# Interface changes in a nanobody designed against a VapC toxin

Target, a bacterial VapC family toxin from a type II toxin-antitoxin system: MKPSKSVSSVLDASAILAYLGRESGFERVQAALRAGAAVSTVNLSEAMGKVVEAGFDPVQIASRLTALGLIPHDFTQADALTVAQLRLQTRSLGLALGDRACMALGRRLGLPVLTADRIWQRGSFGVRVVLIR

Starting binder, a 123-residue nanobody (VHH): QVQLVESGGGLAKPGGSLRLSCVATGTVSGILSMGWYRQAPGKDRELVAEILGIDFINYADSVKGRFTISRDDAKNAVYLQMSDLKSEDTAVYYCNIARLSRRGGSISLRSYWGQGTRVTVSS

Predicted structure:
């Protein structure tokens, strides 16, 4: 049985893709992975969708991310209700279901969420938001 | 916009070597993957090699063991080291990148192509 890995932050899809694409700020995502980083399976699906579009095997890349410290968390009924509760707070900012899923996981785990999307700073969502760049 | 400039093509003898280079300029953030395709006269364009990150690499079967792809993110460049060249490697080689594009909260993937560099392998 493998020991549980501690988790210090939550990544959205944009942060994961910034790491894979080596965008400005990817070093902060790399550090988050080393410390243990959670991701909602919704956001994992979003990021791996772009991997598929680029012609690469999402299973292999997700496995590599897990080896680097990514820890997927299933999207729960409680998360679904939190996502619904966030709709009014996020609608005018154009934040999608996946963005709210990331915030819901951050709330549930009591952890900051990391994103590349500056729009997340324009509102208050009951979770600490950290920009990777 | 992204511009891709290929170089390093030319004439080689069978068994020889060439190194192709491709440098991306313009809006170069968000390059998810880089690769090389080739098109011989009268044939469809085909994948030669592609790389995501540092070590997720695909090669066409016809070039495995002979060609090596690598990328230099500081220069936004991708290279193709070609060794043990054969006449069937004769083609125009095109650099390709897949770049993430963000508009608001939406992420899309766009493909960009270079103009090509000719490789001719003949005795």
């Amino acid at each position: 049985m493998k020991p549980s890995k501690s988790v210090s932050s939550v990544l959205d899809a944009s942060a994961i893709l910034a790491y894979l694409g080596r965008e400005s700020g990817f070093e902060r995502v790399q550090a988050a992975l080393r410390a243990g980083a959670a991701v909602s399976t919704v956001n994992l699906s979003e990021a791996m969708g772009k991997v598929v579009e680029a012609g690469f095997d999402p299973v292999q890349i997700a496995s590599r991310l897990t080896a680097l410290g990514l820890i997927p968390h299933d999207f729960t009924q409680a998360d679904a209700l939190t996502v619904a509760q966030l709709r009014l707070q996020t609608r005018s900012l154009g934040l999608a279901l996946g963005d709210r899923a990331c915030m819901a996981l951050g709330r549930r785990l009591g952890l900051p969420v990391l994103t590349a999307d500056r729009i997340w700073q324009r509102g208050s969502f009951g979770v600490r938001v950290v920009l990777i760049r | 916009q992204v511009q891709l400039v290929e170089s390093g093509g030319g004439l080689a003898k069978p068994g020889g070597s060439l190194r192709l280079s491709c440098v991306a300029t313009g809006t170069v953030s968000g390059i998810l993957s880089m690769g090389w395709y080739r098109q011989a006269p009268g044939k469809d364009r085909e994948l030669v090699a592609e790389i995501l990150g540092i070590d997720f690499i695909n090669y066409a079967d016809s070039v495995k063991g002979r060609f090596t792809i690598s990328r230099d993110d500081a220069k936004n460049a991708v290279y193709l080291q070609m060794s043990d060249l054969k006449s069937e490697d004769t083609a125009v080689y095109y650099c390709n990148i897949a770049r993430l594009s963000r508009r608001g909260g939406s992420i899309s993937l766009r493909s960009y192509w270079g103009q090509g560099t000719r490789v001719t392998v003949s005795s």

The site is mostly helical. The binder's CDR1 and CDR2 meet a hydrophobic patch of target L20, F56 and I61, flanked by target R22 and R64, while CDR3 lies along target S14, L17, E23 and K50. Numbering is sequential along each chain, not by an antibody scheme, and residues are the binder's unless labelled as the target's. All structures and effects on binding are computed, not measured.

## 1. L52V/S108R

With L52V/S108R, predicted binding falls far below that of the starting design, and no reliable pose emerges. CDR2's L52 rests against target L20, F56 and I61, which valine may be too short to reach. CDR3's S108 grazes target K50, which could repel an arginine.

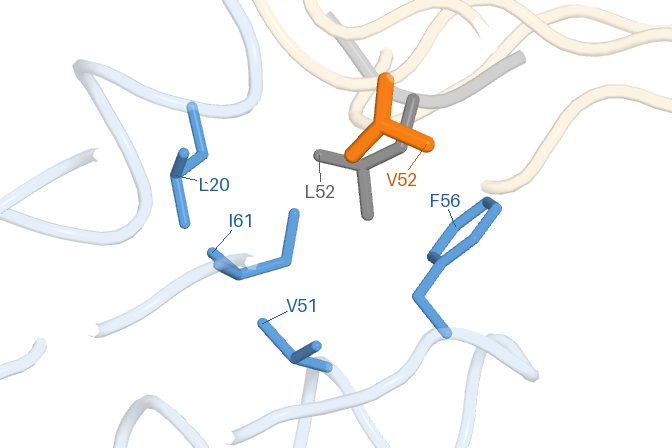
Binder L52V near target L20, V51, F56 and I61, with the old side chain gray, the new one orange and target residues blue. The close-ups each come from a single predicted structure, whose polar contacts are dashed; some don't hold up in repeat predictions, and the text doesn't count them.

## 2. L100M/L109F

L100M/L109F sharply worsens predicted binding and leaves the pose uncertain. In CDR3, L100 contacts target L17 and K50, and L109 contacts target E53 and A54. Both replacements remain hydrophobic, so the problem may be shape.

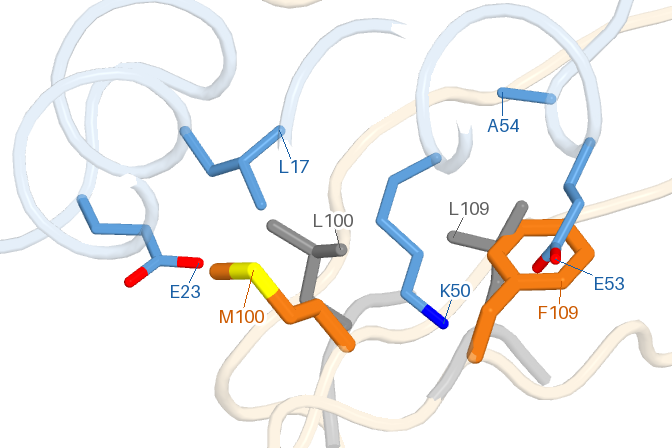
L100M/L109F near target L17, E23, K50, E53 and A54.

## 3. G53I/I107S

G53I/I107S appears highly detrimental to modelled binding, giving no dependable pose. Isoleucine adds bulk where CDR2's G53 skims target L20. Serine removes the hydrocarbon that CDR3's I107 lays against target S14, L17 and K50. Either could be responsible.

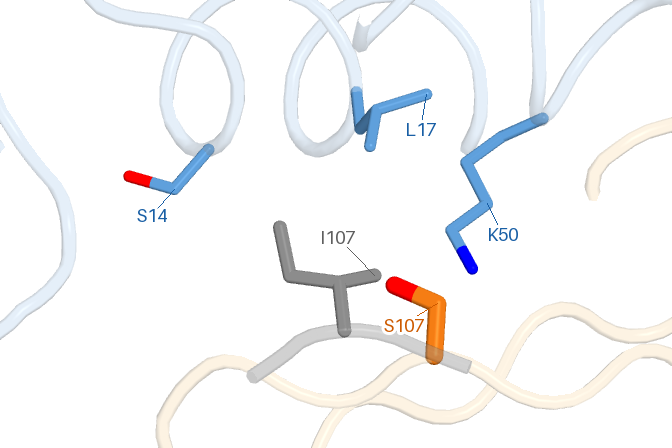
I107S near target S14, L17 and K50.

## 4. F56L/R102Y

F56L/R102Y raises predicted affinity and becomes the running best. R102 forms a salt bridge with target E23 but sits near the positive target R133. Tyrosine lies against target S14 and hydrogen-bonds to target E23, plausibly avoiding that repulsion.

In CDR2, L56 retains contact with target F56 and I61 and trades target R64 for Q60. I54 settles against target Y19 and L20, forming a backbone hydrogen bond with the latter, while D55 loses its salt bridge to target R64. Neither change is tested alone.

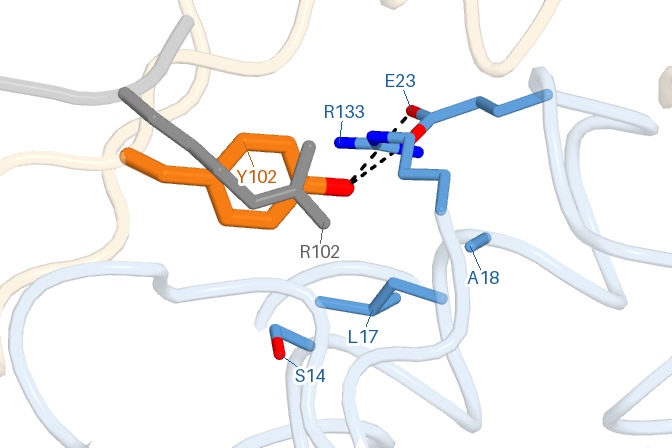
R102Y near target S14, L17, A18, E23 and R133.

## 5. L56Y/I57A

With L56Y/I57A, the binder likely outranks the running best, and both changes are carried forward. Y56 preserves the hydrophobic contacts with target F56 and I61, and hydrogen-bonds to target Q60. Position 57 has no persistent target contact before or after, so tyrosine is the likelier contributor, though this is not isolated.

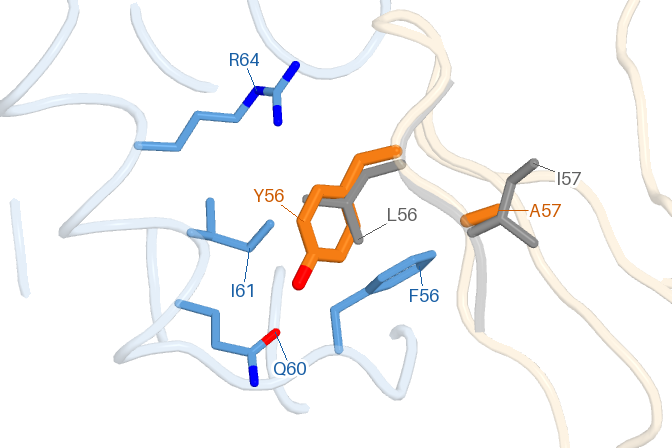
L56Y/I57A with target F56, Q60, I61 and R64.

## 6. Y56E/I107T

Predicted binding deteriorates with Y56E/I107T. E56 gains a salt bridge with target R64 but loses contact with target F56. T107 keeps the backbone hydrogen bond to target K50 while giving up target A13, S14 and L17. The new charge pair apparently cannot offset the lost packing.

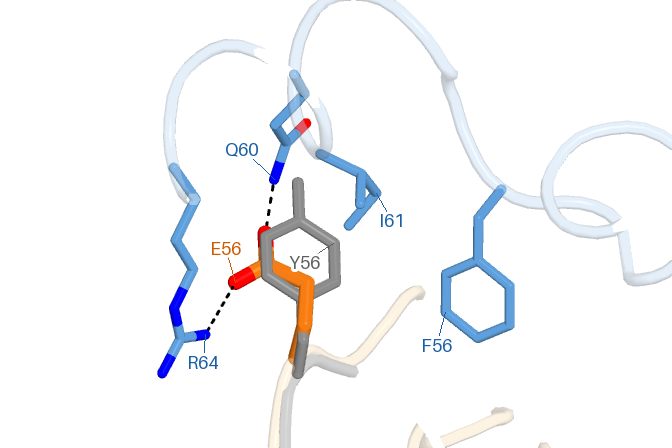
Y56E near target F56, Q60, I61 and R64.

## 7. L32I/Y56A

L32I/Y56A appears strongly detrimental to predicted binding, and no credible pose results. Isoleucine moves the side-chain branch where CDR1's L32 meets target L17 and L20. Alanine removes the ring covering target F56 and I61. Both could loosen the hydrophobic fit.

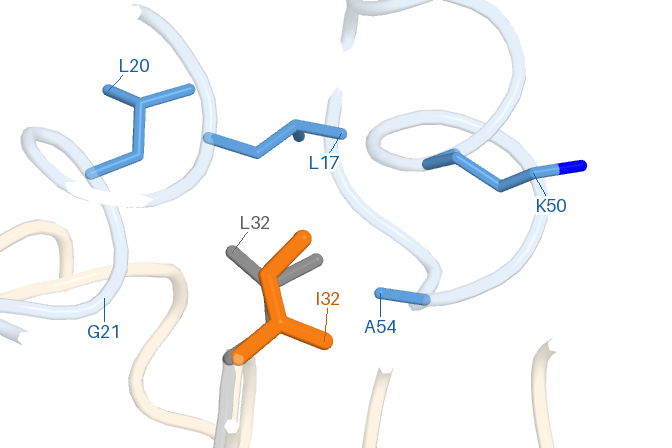
L32I laid onto the earlier design's pose, near target L17, L20, G21, K50 and A54.

## 8. Y102F/S108V

Y102F/S108V leaves predicted affinity about the same and is not retained. F102 stays against target S14 but loses the hydrogen bond to target E23, which the backbone of G30 now engages. V108 loses the serine's marginal contact with target K50. The hydroxyl at 102 therefore seems dispensable while the ring remains.

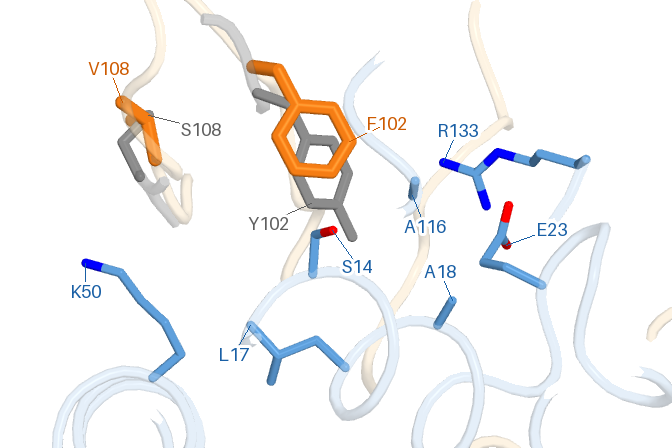
Y102F/S108V with target S14, L17, A18, E23, K50, A116 and R133.

## 9. L52F/Y56L

With L52F/Y56L, the binder is expected to bind far less well than the running best. F52 extends to target L20 and V51, and L56 loses the hydrogen bond to target Q60. Although D55 regains its salt bridge with target R64, both G53 and I54 lose backbone hydrogen bonds to target L20. Leucine at 56 was accommodated in round 4, suggesting that the bulkier F52 displaces the loop.

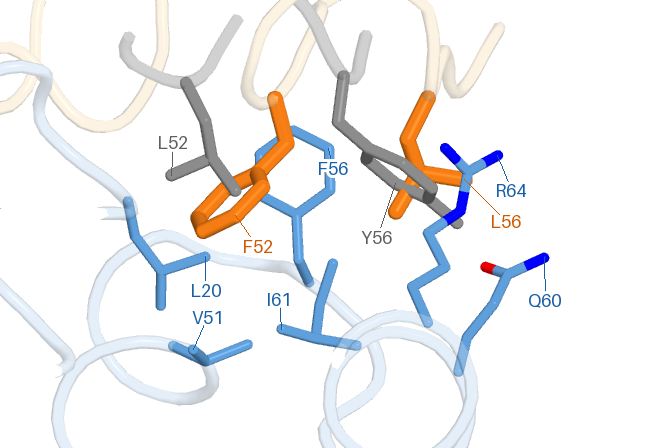
L52F/Y56L near target L20, V51, F56, Q60, I61 and R64.

## 10. L32V/S108T

Modelled binding deteriorates sharply with L32V/S108T, and the pose is unresolved. Valine shortens the side chain facing target L17 and L20. Position 108 only brushes target K50 and accepted the similarly shaped valine in round 8, making L32V the more probable cause.

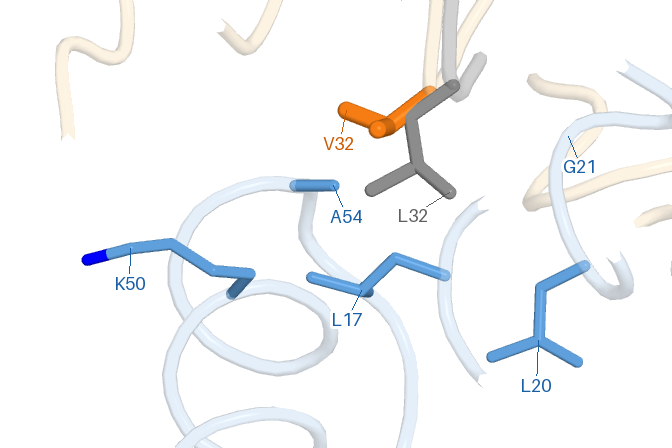
L32V laid onto the earlier design's pose, near target L17, L20, G21, K50 and A54.

## 11. D55G/G104T

D55G/G104T appears beneficial to predicted binding and becomes the running best. CDR3's G104 makes only glancing contact, whereas T104 nestles against target G94, L95 and I119 and hydrogen-bonds to target D117. Threonine's methyl and hydroxyl seem suited to this mixed surface. Position 55 has no lasting target contact in either design, though an indirect effect of glycine remains possible.

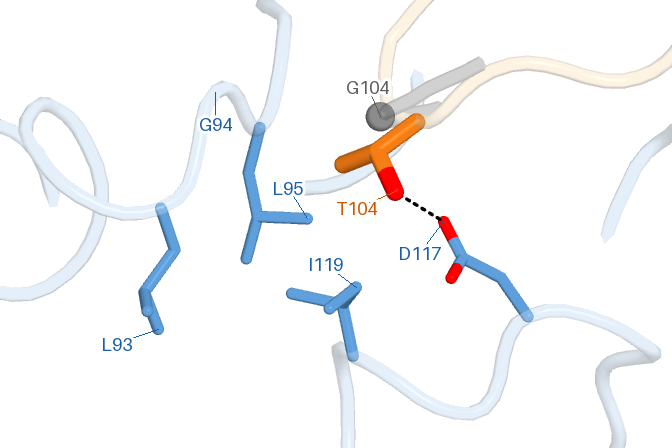
G104T near target L93, G94, L95, D117 and I119.

## 12. L32I/Y102A

L32I/Y102A greatly lowers predicted affinity. I32 still touches target L20, but A102 loses the tyrosine's contacts with target S14 and E23. Nearby T104 also loses target L95 and its hydrogen bond to target D117. The ring at 102 may brace CDR3, although L32I could share the blame.

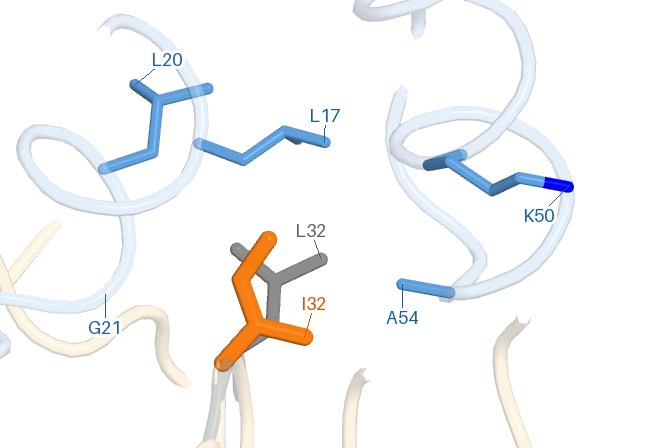
L32I near target L17, L20, G21, K50 and A54.

## 13. G53S/Y56E

With G53S/Y56E, the binder likely ranks far below the running best. S53 hydrogen-bonds to the backbone of target L20 and touches target R22, but the backbone-to-backbone bonds from positions 53 and 54 to target L20 disappear. E56 keeps contact with target F56 and I61 and pairs with target R64. As in round 6, that salt bridge is apparently insufficient.

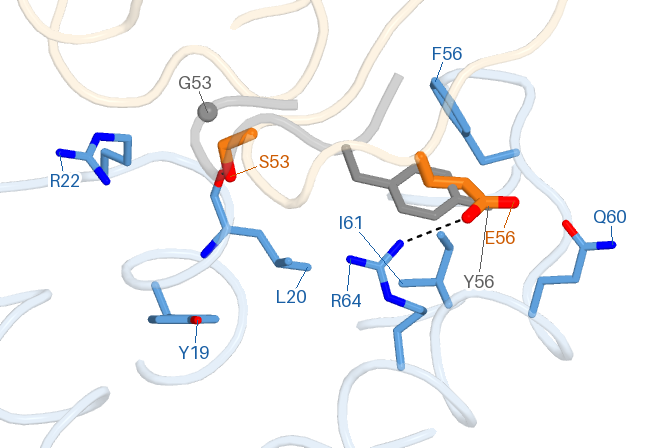
G53S/Y56E near target Y19, L20, R22, F56, Q60, I61 and R64.

## 14. Y56F/Y102R

Predicted binding declines with Y56F/Y102R, which restores both starting residues. The phenylalanine maintains the tyrosine's contacts with target F56, I61 and R64. R102, however, finds no stable partner, and T104 loses target L95 and D117. This points toward position 102, without isolating it.

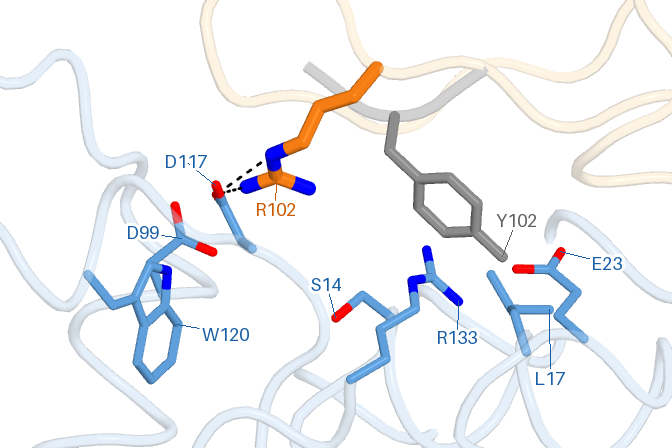
Y102R near target S14, L17, E23, D99, D117, W120 and R133.

## 15. G53V/S108Q

G53V/S108Q appears very damaging to modelled binding. V53 touches target G21 and R22 but forfeits glycine's backbone hydrogen bond to target L20, while Q108 makes no consistent contact. Framework D73 gains a salt bridge with target R22. A side chain at 53 probably obstructs the close approach of the two backbones.

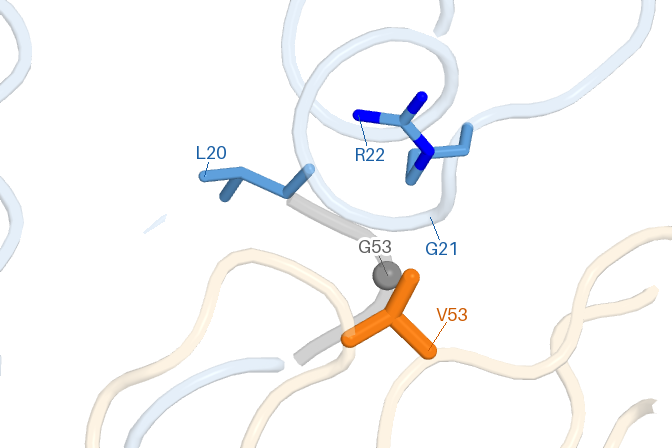
G53V near target L20, G21 and R22.

## 16. Y56H/G105S

Y56H/G105S lowers predicted affinity relative to the running best. H56 stays against target F56 and I61 and hydrogen-bonds to target R64. CDR3's S105 has only faint contacts, but neighboring T104 loses target G94, L95 and its hydrogen bond to target D117. Serine may disturb a turn that glycine allows, or histidine may suit the hydrophobic patch less well.

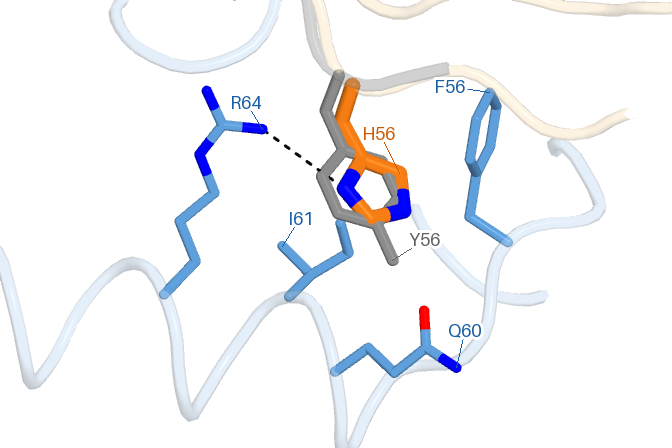
Y56H near target F56, Q60, I61 and R64.

## Final design

The best design is that of round 11, carrying D55G/F56Y/I57A/R102Y/G104T. It has a confidently modelled interface and is predicted to bind far better than the starting design.

Final sequence: QVQLVESGGGLAKPGGSLRLSCVATGTVSGILSMGWYRQAPGKDRELVAEILGIGYANYADSVKGRFTISRDDAKNAVYLQMSDLKSEDTAVYYCNIARLSYRTGSISLRSYWGQGTRVTVSS

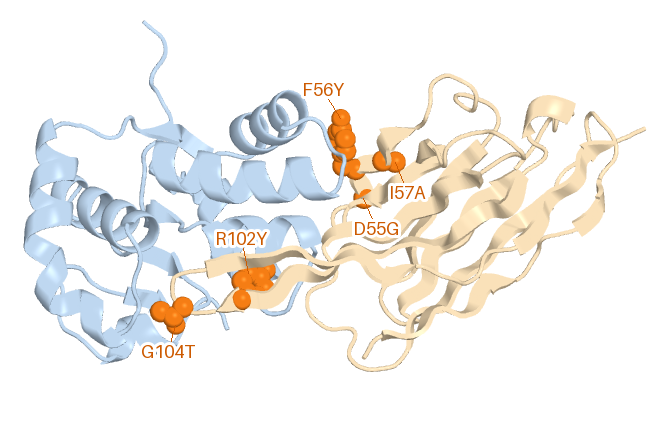
The final complex, with the target pale blue, the binder pale orange and side chains that differ from the start as orange spheres.

## What the predictions favor

Because changes came in pairs, each preference is an inference. Around target L20, F56 and I61, the predictions favor leucine at binder positions 32 and 52 and a large, uncharged residue at 56, with tyrosine in the best design. Glycine at 53 lets the backbones of G53 and I54 bond to target L20.

In CDR3, they favor an aromatic ring at 102 against target S14, threonine at 104 beside target L95 and D117, and probably glycine at 105. Hydrophobic L100, I107 and L109 cover the surface from target L17 to K50 and A54. Positions 55 and 57 need no target contact, and 108 tolerates valine.

The predictions argue against any tested side chain at 53, reshaping the leucines, alanine or arginine at 102, small polar residues at 107, and alanine, glutamate or histidine at 56. Overall, this target appears to reward close hydrophobic fit and backbone hydrogen bonds more than added salt bridges.